Researcher: The target is a thiol-disulfide isomerase/thioredoxin from Actinomycetes, and the binder is a nanobody.
Target sequence: MTPRLQLMTREGCHLCEEAAATLAQLAAEAGLEPPESIDVDADPETQAEFGDRVPVVLLDGREHSYFAVDVPRLRRDLG
Starting nanobody: QVQLQESGGGLVQPGGSLRLSCAASGSISSFDVMGWYRQAPGKQRELVAAISSSGYTGYADSVKGRFTISRDNAKNTVYLQMNSLKPEDTAVYYCTADRIGVNIRYWGQGTQVTVSS

In silico complex, binder last:
Amino acid sequence: MTPRLQLMTREGCHLCEEAAATLAQLAAEAGLEPPESIDVDADPETQAEFGDRVPVVLLDGREHSYFAVDVPRLRRDLG
Amino acid sequence: QVQLQESGGGLVQPGGSLRLSCAASGSISSFDVMGWYRQAPGKQRELVAAISSSGYTGYADSVKGRFTISRDNAKNTVYLQMNSLKPEDTAVYYCTADRIGVNIRYWGQGTQVTVSS
């Protein structure tokens, strides 16, 4: 089962660590599975698609925000 | 099609300030995220600041505390206030606007910022 929330990340990315913590908290608040972290550099197509703006938040497989978690909008969309 | 036009670049001494503007030919409220990238000679283009339609912001560690991104929907403009400028901030700065749901991104032409004594 794929979690509703996914985070496109890169090793050594401080913003990615901050986003992951925020996203995990929102997932727990909403009663969802923990977010899946995906390393963009493990796959050339994923790097090409997302690598210039990590961290990238996906909700249900669709890009929701990048560089930061859009907390107010994500809470509304999870409700 | 939306056009983005940057302005406000120039030559400034270390420690100085500049305010970049990015004027859009259409309403900026229709974009999910707007942001600023920069590219120095011989380096990869990097995202330095982004602002969502809800006003949520993100900054690269290298500029956090010195740069502030903001938006004015009435003027269809996004700003980057750059304070405490360092020689390392020298780059061409590009404005972007994204409609994430349809994978559309617009780029400006760029404005040169040079920080030098």
């Amino acid at each position: 089962m794929t979690p509703r929330l996914q985070l496109m990340t890169r090793e050594g990315c401080h913003l990615c660590e901050e986003a992951a913590a925020t996203l995990a908290q929102l997932a727990a608040e909403a009663g969802l599975e923990p977010p899946e972290s995906i390393d963009v550099d493990a796959d050339p197509e994923t790097q090409a698609e997302f690598g210039d703006r990590v961290p990238v938040v996906l909700l249900d497989g669709r890009e929701h925000s990048y560089f930061a978690v859009d907390v107010p909008r994500l809470r509304r969309d999870l409700g | 099609q939306v056009q983005l036009q940057e302005s406000g670049g120039g030559l400034v001494q270390p420690g100085g300030s500049l305010r970049l503007s990015c004027a859009a030919s259409g309403s900026i409220s229709s974009f999910d995220v707007m942001g600023w990238y920069r590219q120095a000679p011989g380096k990869q283009r990097e995202l330095v600041a982004a602002i969502s339609s809800s006003g949520y912001t993100g900054y690269a560690d290298s500029v956090k505390g010195r740069f502030t991104i903001s938006r004015d929907n009435a003027k269809n403009t996004v700003y980057l206030q750059m304070n405490s400028l360092k020689p390392e901030d020298t780059a061409v700065y590009y404005c972007t606007a994204d409609r994430i749901g349809v994978n559309i991104r617009y780029w400006g032409q760029g404005t040169q910022v040079t920080v030098s004594s």
The structures and the binding effects we discuss are all computed from modelled interfaces, not measured.

Researcher: The start is our first baseline, with each chain numbered sequentially. The first design changes threonine 57 to isoleucine and glycine 58 to leucine, both in CDR2. Thr57 only grazes the target's Ala68, and Gly58 lightly touches Phe67 and Ala68. I'm worried this pair might wreck binding. Should I be?

Modeller: Yes, binding is predicted to worsen, and by a lot, so the baseline stays. The model can't place this variant with confidence, which leaves no new contacts to read. Perhaps two bulkier side chains crowd a spot where the old ones barely reach the target, but the pair can't be separated.

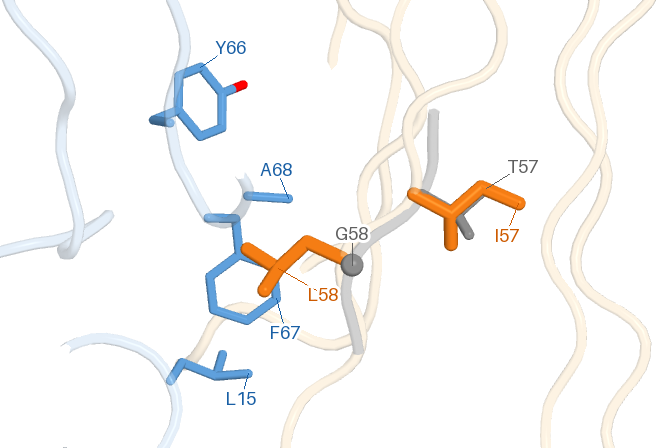
Threonine 57 to isoleucine and glycine 58 to leucine near the target's Tyr66, Phe67 and Ala68, with the old side chains gray, the new ones orange and the target blue. In every panel, a dashed line is a polar contact in that particular model; a bond that most other predictions lack is treated as absent in the text.

Researcher: Rate this three-part change as positive, negative or null for affinity: valine 33 to isoleucine in CDR1, glycine 58 to leucine, and aspartate 98 to valine in CDR3. Val33 packs against the target's Tyr66, Asp98 packs there too and hydrogen-bonds to it, and Gly58 has its light touch on Phe67 and Ala68.

Modeller: Negative, most likely, with a large predicted loss. The baseline is unchanged. Again the pose is too uncertain to give contacts. Valine can't replace the hydrogen bond from Asp98's side chain, which may contribute, but three changes arrive together and none can be blamed alone.

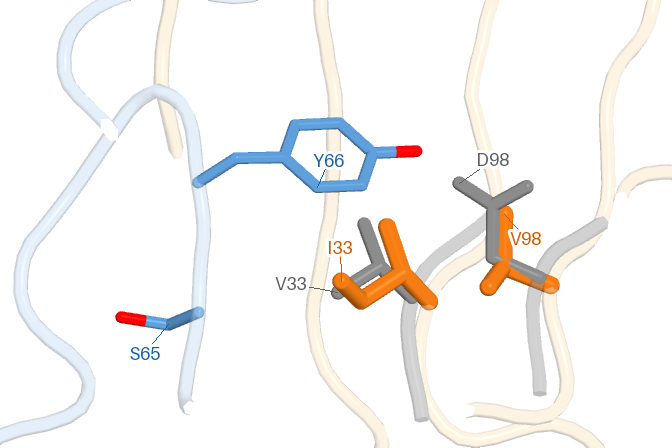
Valine 33 to isoleucine and aspartate 98 to valine beside the target's Ser65 and Tyr66.

Researcher: What's glycine 58 to lysine, together with isoleucine 100 to threonine in CDR3, likely to do to binding? Gly58 is the residue lightly touching Phe67 and Ala68, while Ile100 packs on the target's Glu63 and Tyr66.

Modeller: Likely diminish it, and the predicted drop is large. We keep the baseline. No trustworthy pose comes back. Threonine is smaller and more polar than isoleucine, so it may pack less well on Tyr66, but the long, charged lysine could equally be at fault.

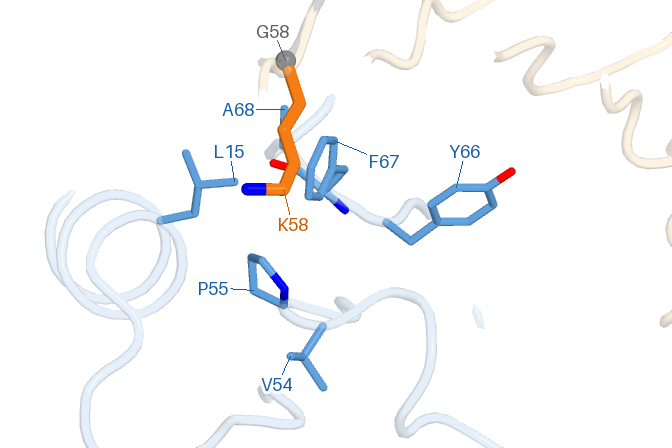
Glycine 58 to lysine near the target's Leu15, Tyr66, Phe67 and Ala68.

Researcher: Determine whether binding rises after serine 54 to threonine, glycine 58 to asparagine and isoleucine 104 to valine. In CDR2, Ser54 hydrogen-bonds to the target's Asp70 and Gly58 grazes Phe67 and Ala68. Ile104, in CDR3, has no steady target contact.

Modeller: No, it is predicted to fall, so this design isn't carried forward. Here there is a pose to read, and it has shifted. Asn58 hydrogen-bonds to the backbone of Tyr66 and packs on Phe67. Val33 also reaches Phe67, and the backbone of Thr57 hydrogen-bonds to Tyr66. Thr54, though, has only a slight touch on Asp52 in place of serine's bond to Asp70. That lost bond may matter, but the contacts as a whole don't explain the result.

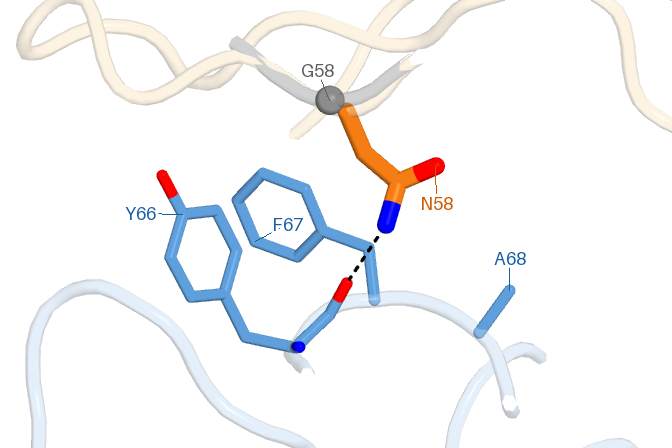
Glycine 58 to asparagine beside the target's Tyr66, Phe67 and Ala68.

Researcher: Does changing tyrosine 56 to arginine, aspartate 98 to leucine and arginine 105 to lysine cost us anything in binding to the target? Tyr56, in CDR2, brushes Ala68, Val69 and Val71. In CDR3, Asp98 packs on and hydrogen-bonds to Tyr66. Arg105 forms a salt bridge with Asp52 and a hydrogen bond to Tyr66, though it also sits near the like-charged Arg53.

Modeller: Yes, a large loss of binding is predicted, and the baseline holds its place. The new interface can't be modelled reliably. Leucine can't make Asp98's side-chain hydrogen bond, and arginine puts a charge beside nonpolar residues. Either could contribute; the design doesn't tell us which.

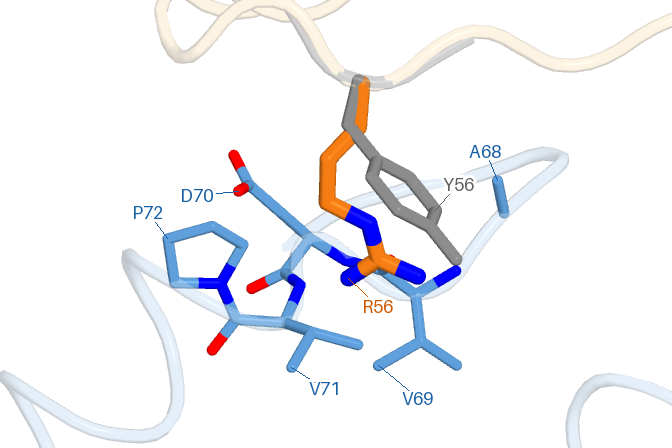
Tyrosine 56 to arginine near the target's Ala68, Val69, Asp70, Val71 and Pro72.

Researcher: I'm worried arginine 105 to tyrosine, on its own, might wreck binding. Should I be? It replaces the residue that pairs with Asp52 and hydrogen-bonds to Tyr66.

Modeller: Yes, binding is predicted to worsen, though less severely than in the previous design. The baseline remains. There is no dependable pose for Tyr105, but tyrosine has no positive charge to offer Asp52, which is a plausible reason. This time the change stands alone, so the predicted loss belongs to it.

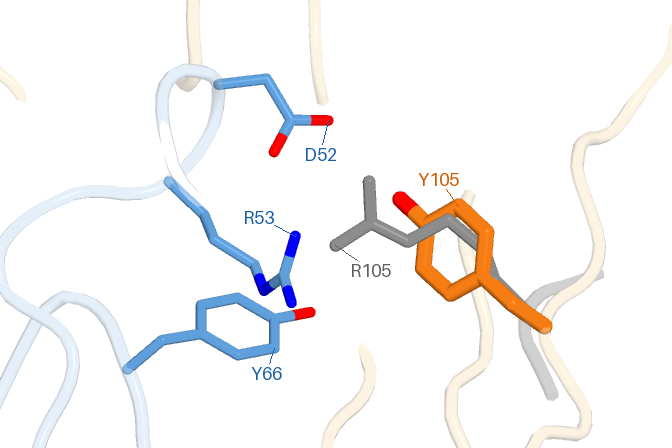
Arginine 105 to tyrosine beside the target's Asp52, Arg53 and Tyr66.

Researcher: Rate isoleucine 100 to asparagine with arginine 105 to glutamine as positive, negative or null for affinity. Ile100 packs on Glu63 and Tyr66; Arg105 has the same salt bridge and hydrogen bond as before.

Modeller: Negative, most likely; the baseline doesn't move. The variant's contacts can't be read with confidence. Glutamine, like tyrosine, is uncharged and can't keep the salt bridge to Asp52. Asparagine also gives up isoleucine's greasy surface, so the expected loss may have two sources.

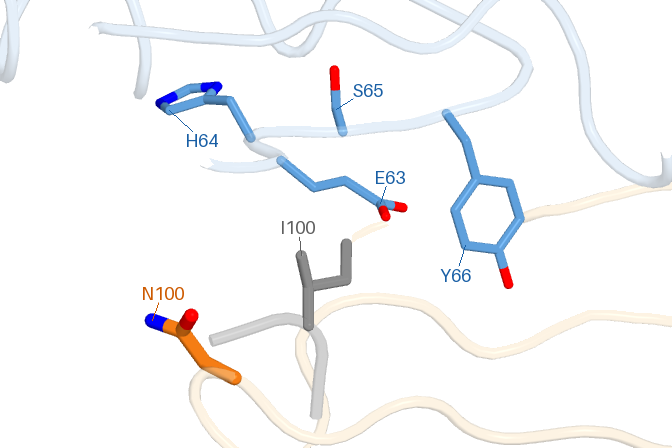
Isoleucine 100 to asparagine near the target's Glu63, His64, Ser65 and Tyr66.

Researcher: What's tyrosine 56 to aspartate likely to do to binding? It is a single change in CDR2, where Tyr56 lightly touches Ala68, Val69 and Val71.

Modeller: Likely diminish it, so the baseline stands. The model offers no firm placement for Asp56. A smaller, negatively charged side chain is probably a poor substitute for an aromatic ring beside these nonpolar target residues, and the predicted loss comes from this change alone.

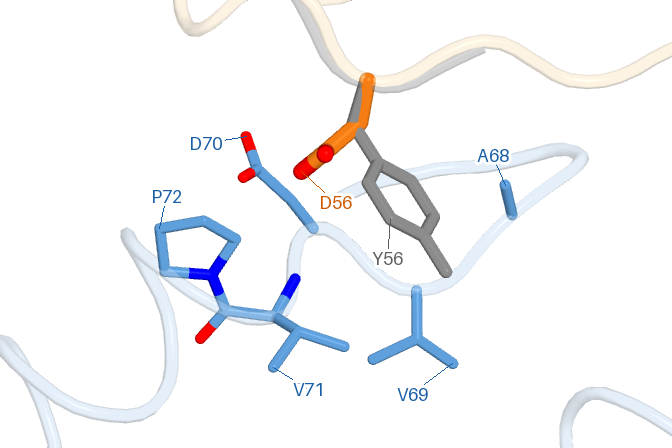
Tyrosine 56 to aspartate near the target's Ala68, Val69, Asp70, Val71 and Pro72.

Researcher: Determine whether binding rises after glycine 58 to histidine and tyrosine 59 to glutamine. Gly58 has its light contact with Phe67 and Ala68, and Tyr59, also in CDR2, lightly touches Leu15 and Phe67.

Modeller: No, it is expected to fall, and we keep the baseline. The pose is uncertain once more. Histidine adds bulk where glycine has none, and glutamine removes an aromatic ring near Phe67. Either might hurt, and nothing here isolates them.

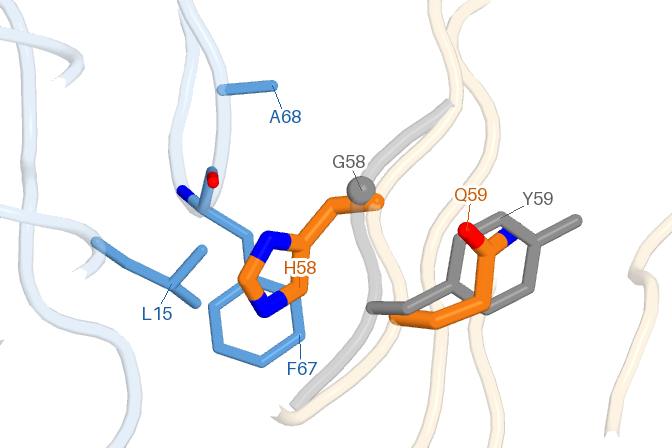
Glycine 58 to histidine and tyrosine 59 to glutamine near the target's Leu15, Phe67 and Ala68.

Researcher: Does valine 33 to threonine with tyrosine 59 to aspartate cost us anything in binding to the target? Val33 packs on Tyr66, and Tyr59 is the residue touching Leu15 and Phe67.

Modeller: No, it gains binding, by prediction, and becomes the new baseline. Thr33 still packs on Tyr66 and Asp59 still grazes Leu15 and Phe67, while Ile100 now also packs on His64. Those contacts barely differ, so they don't really explain the gain, and the two changes share the credit.

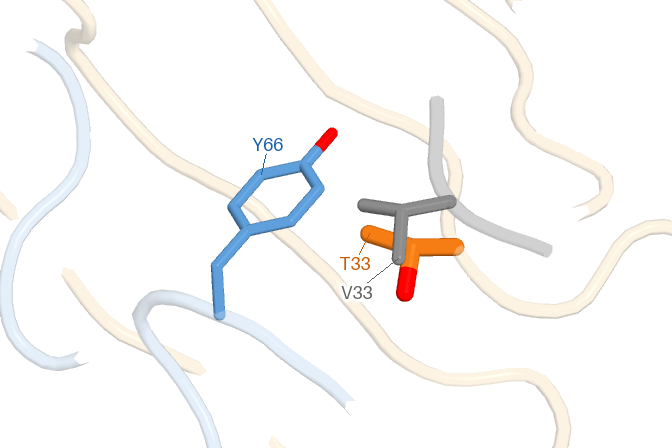
Valine 33 to threonine beside the target's Tyr66.

Researcher: From that new baseline, I'm worried aspartate 98 to tyrosine might wreck binding. Should I be? Asp98 is the CDR3 residue that packs on and hydrogen-bonds to Tyr66.

Modeller: Yes, binding is predicted to worsen, and by a wide margin, so the baseline is kept. Tyr98 has no confident placement. Tyrosine is much larger than aspartate and lacks its negative charge, so it may not fit the same role against Tyr66. As a single change, this is the cleanest evidence yet for keeping Asp98.

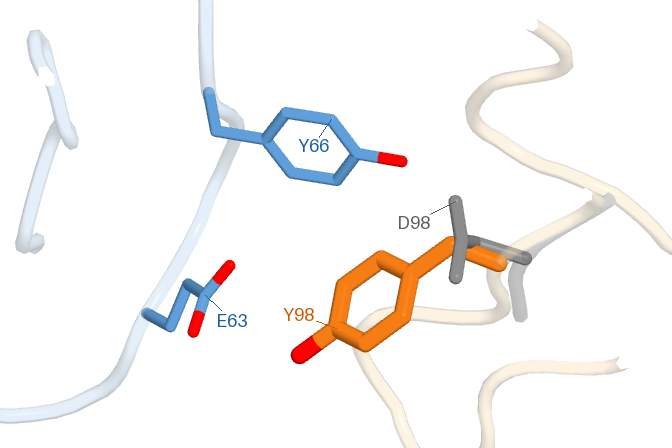
Aspartate 98 to tyrosine near the target's Glu63 and Tyr66.

Researcher: Rate threonine 33 to asparagine as positive, negative or null for affinity. Thr33, in CDR1, packs on Tyr66.

Modeller: Positive, most likely, and this design takes over as the baseline. Asn33 keeps the packing on Tyr66, and its side chain adds a hydrogen bond to that residue's backbone. Elsewhere, Ser52 and Ser53 gain hydrogen bonds to Asp70, and Ala60 packs on Phe67. Asparagine's polar amide suits the new bond, which is a likely part of the predicted gain.

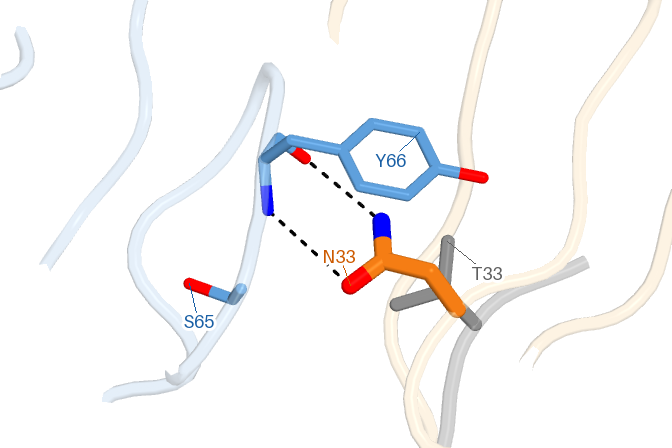
Threonine 33 to asparagine beside the target's Ser65 and Tyr66.

Researcher: What are three CDR2 changes, alanine 50 to valine, serine 52 to tyrosine and tyrosine 56 to isoleucine, likely to do to binding? In the current baseline, Ala50 packs on Tyr66 and Phe67, Ser52 packs on and hydrogen-bonds to Asp70, and Tyr56 packs on Val71 and Pro72.

Modeller: Likely enhance it, so the baseline moves here. Val50 keeps its contacts. Tyr52 packs on Ser65 and Asp70, and its side chain hydrogen-bonds to the backbone of Tyr66. Ile56 packs on Asp70 and Pro72. There are costs: Asn33 swaps its bond to Tyr66's backbone for another hydrogen bond to Tyr66 and loses its packing there, and Tyr37 loses a hydrogen bond to Asp52. The larger tyrosine at 52 may help by covering more of the target, but the predicted gain belongs to all three together.

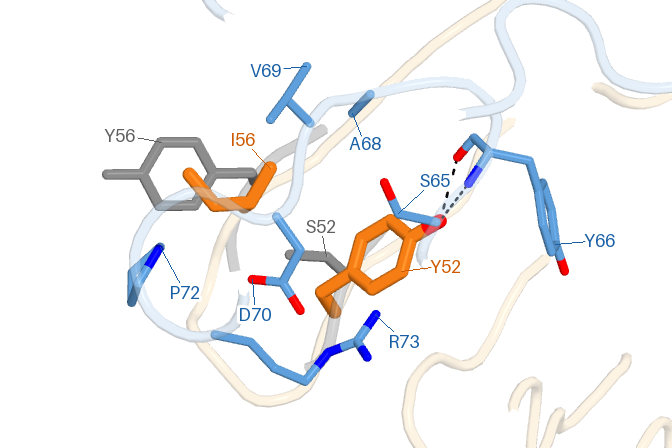
Serine 52 to tyrosine and tyrosine 56 to isoleucine near the target's Ser65, Tyr66, Asp70 and Pro72.

Researcher: Determine whether binding rises after asparagine 33 to arginine. Asn33 now hydrogen-bonds to Tyr66.

Modeller: No, it is predicted to fall steeply, and the baseline stays. On paper Arg33 looks busy: it forms a salt bridge with Glu63, and it packs on and hydrogen-bonds to Tyr66. Asp61 also gains a hydrogen bond to the backbone of His14, and Lys64 a salt bridge with Glu18. But Asp98 loses both its contacts with Tyr66, and Asp32 its salt bridge with Arg73. The long, charged side chain probably disturbs more than it adds.

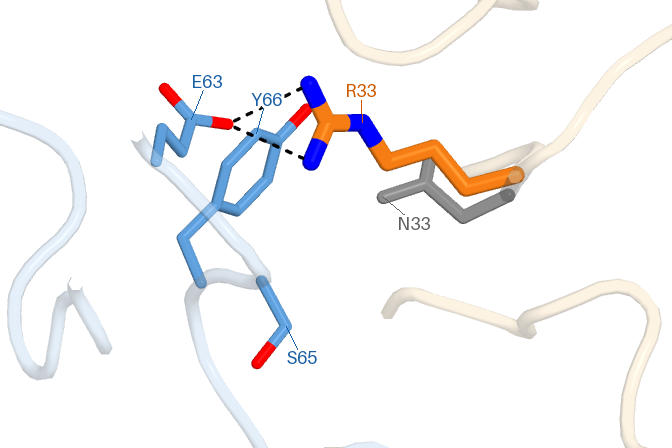
Asparagine 33 to arginine near the target's Glu63, Ser65 and Tyr66.

Researcher: Does serine 54 to tyrosine cost us anything in binding to the target? Ser54, in CDR2, hydrogen-bonds to Asp70 and packs on Pro72.

Modeller: No cost; predicted binding holds about level. With no gain either, the baseline is retained. Tyr54 still packs on Pro72 but trades the hydrogen bond to Asp70 for one to Arg76. One polar contact replacing another may be why little changes.

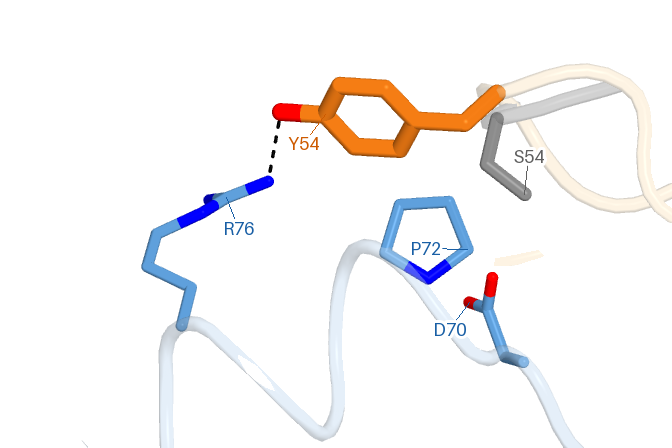
Serine 54 to tyrosine near the target's Asp70, Pro72 and Arg76.

Researcher: I'm worried asparagine 33 to aspartate might wreck binding. Should I be? The two side chains are similar in size, and Asn33 hydrogen-bonds to Tyr66.

Modeller: Yes, binding is predicted to worsen, so Asn33 stays in the baseline. Asp33 keeps the hydrogen bond and even packs on Tyr66, but the salt bridge between Asp32 and the target's Arg73 disappears. Since size hardly changes, the added negative charge is the likely culprit.

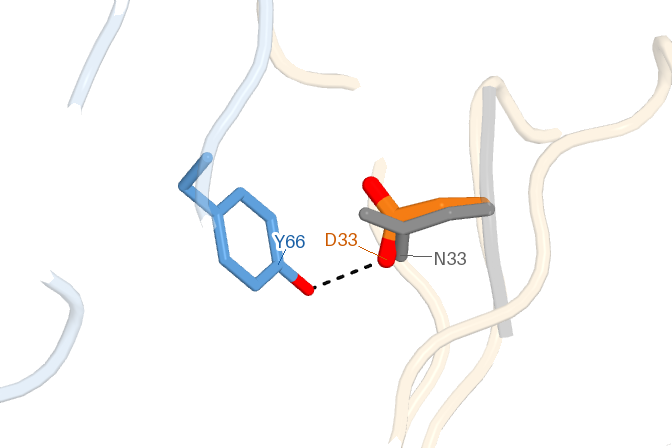
Asparagine 33 to aspartate beside the target's Tyr66.

Researcher: Rate isoleucine 56 to methionine, glycine 58 to leucine and isoleucine 100 to arginine as positive, negative or null for affinity. Ile56 packs on Asp70 and Pro72, Gly58 lightly touches Phe67 and Ala68, and Ile100 packs on Glu63, His64 and Tyr66.

Modeller: Negative, most likely, with a large predicted loss, and the baseline stays as it is. No reliable pose emerges. Arginine swaps a compact nonpolar side chain for a long charged one, which may spoil the packing at 100, though the three changes can't be told apart.

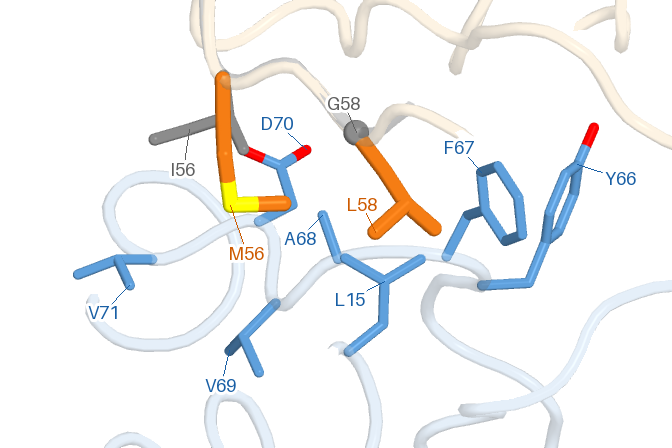
Isoleucine 56 to methionine and glycine 58 to leucine near the target's Tyr66, Phe67, Ala68, Val69 and Asp70.

Researcher: So which design is best overall?

Modeller: The one that brings in valine 52's neighbours and the earlier gains together: asparagine 33, valine 50, tyrosine 52, isoleucine 56 and aspartate 59. It is predicted to bind far better than the start, and its modelled interface is a confident one.
Final design: QVQLQESGGGLVQPGGSLRLSCAASGSISSFDNMGWYRQAPGKQRELVAVIYSSGITGDADSVKGRFTISRDNAKNTVYLQMNSLKPEDTAVYYCTADRIGVNIRYWGQGTQVTVSS

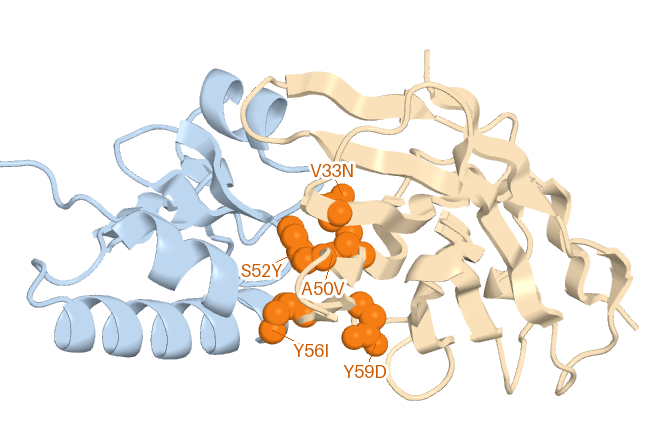
The whole final complex, with the target pale blue, the binder pale orange and the side chains that differ from the start shown as orange spheres.

Researcher: What does this target want from a binder?

Modeller: The predictions favor a binder built around the target's Tyr66 and Phe67, with support along Asp70 to Arg73.

In CDR1, position 33 favors a small, uncharged polar side chain. Asparagine beats threonine, while arginine and aspartate both lose even though they touch Tyr66. Asp32 is worth protecting for its salt bridge with Arg73.

In CDR2, valine 50, tyrosine 52 and isoleucine 56 work as a set, covering Tyr66, Phe67, Asp70 and Pro72; their separate shares are unknown. Position 56 looks suited to a nonpolar or aromatic side chain, and aspartate there is predicted to hurt. Position 54 tolerates serine or tyrosine. Glycine 58 is best left alone: every design that replaces it is predicted to lose, though always with other changes alongside. At 59, aspartate appears in a gain and glutamine in a loss, both in combination, so that lesson stays open.

In CDR3, keep aspartate 98 for its contacts with Tyr66; tyrosine fails there alone, and valine and leucine fail in company. Isoleucine 100 offers nonpolar packing on Glu63, His64 and Tyr66, and its polar or charged replacements all sit in losing designs. Arginine 105 is also worth keeping: tyrosine alone is predicted to weaken binding, and lysine and glutamine do no better in combination.

Above all, avoid judging a change by its own new contacts. Arginine 33 gains several and is still predicted to lose badly, as contacts elsewhere fall away.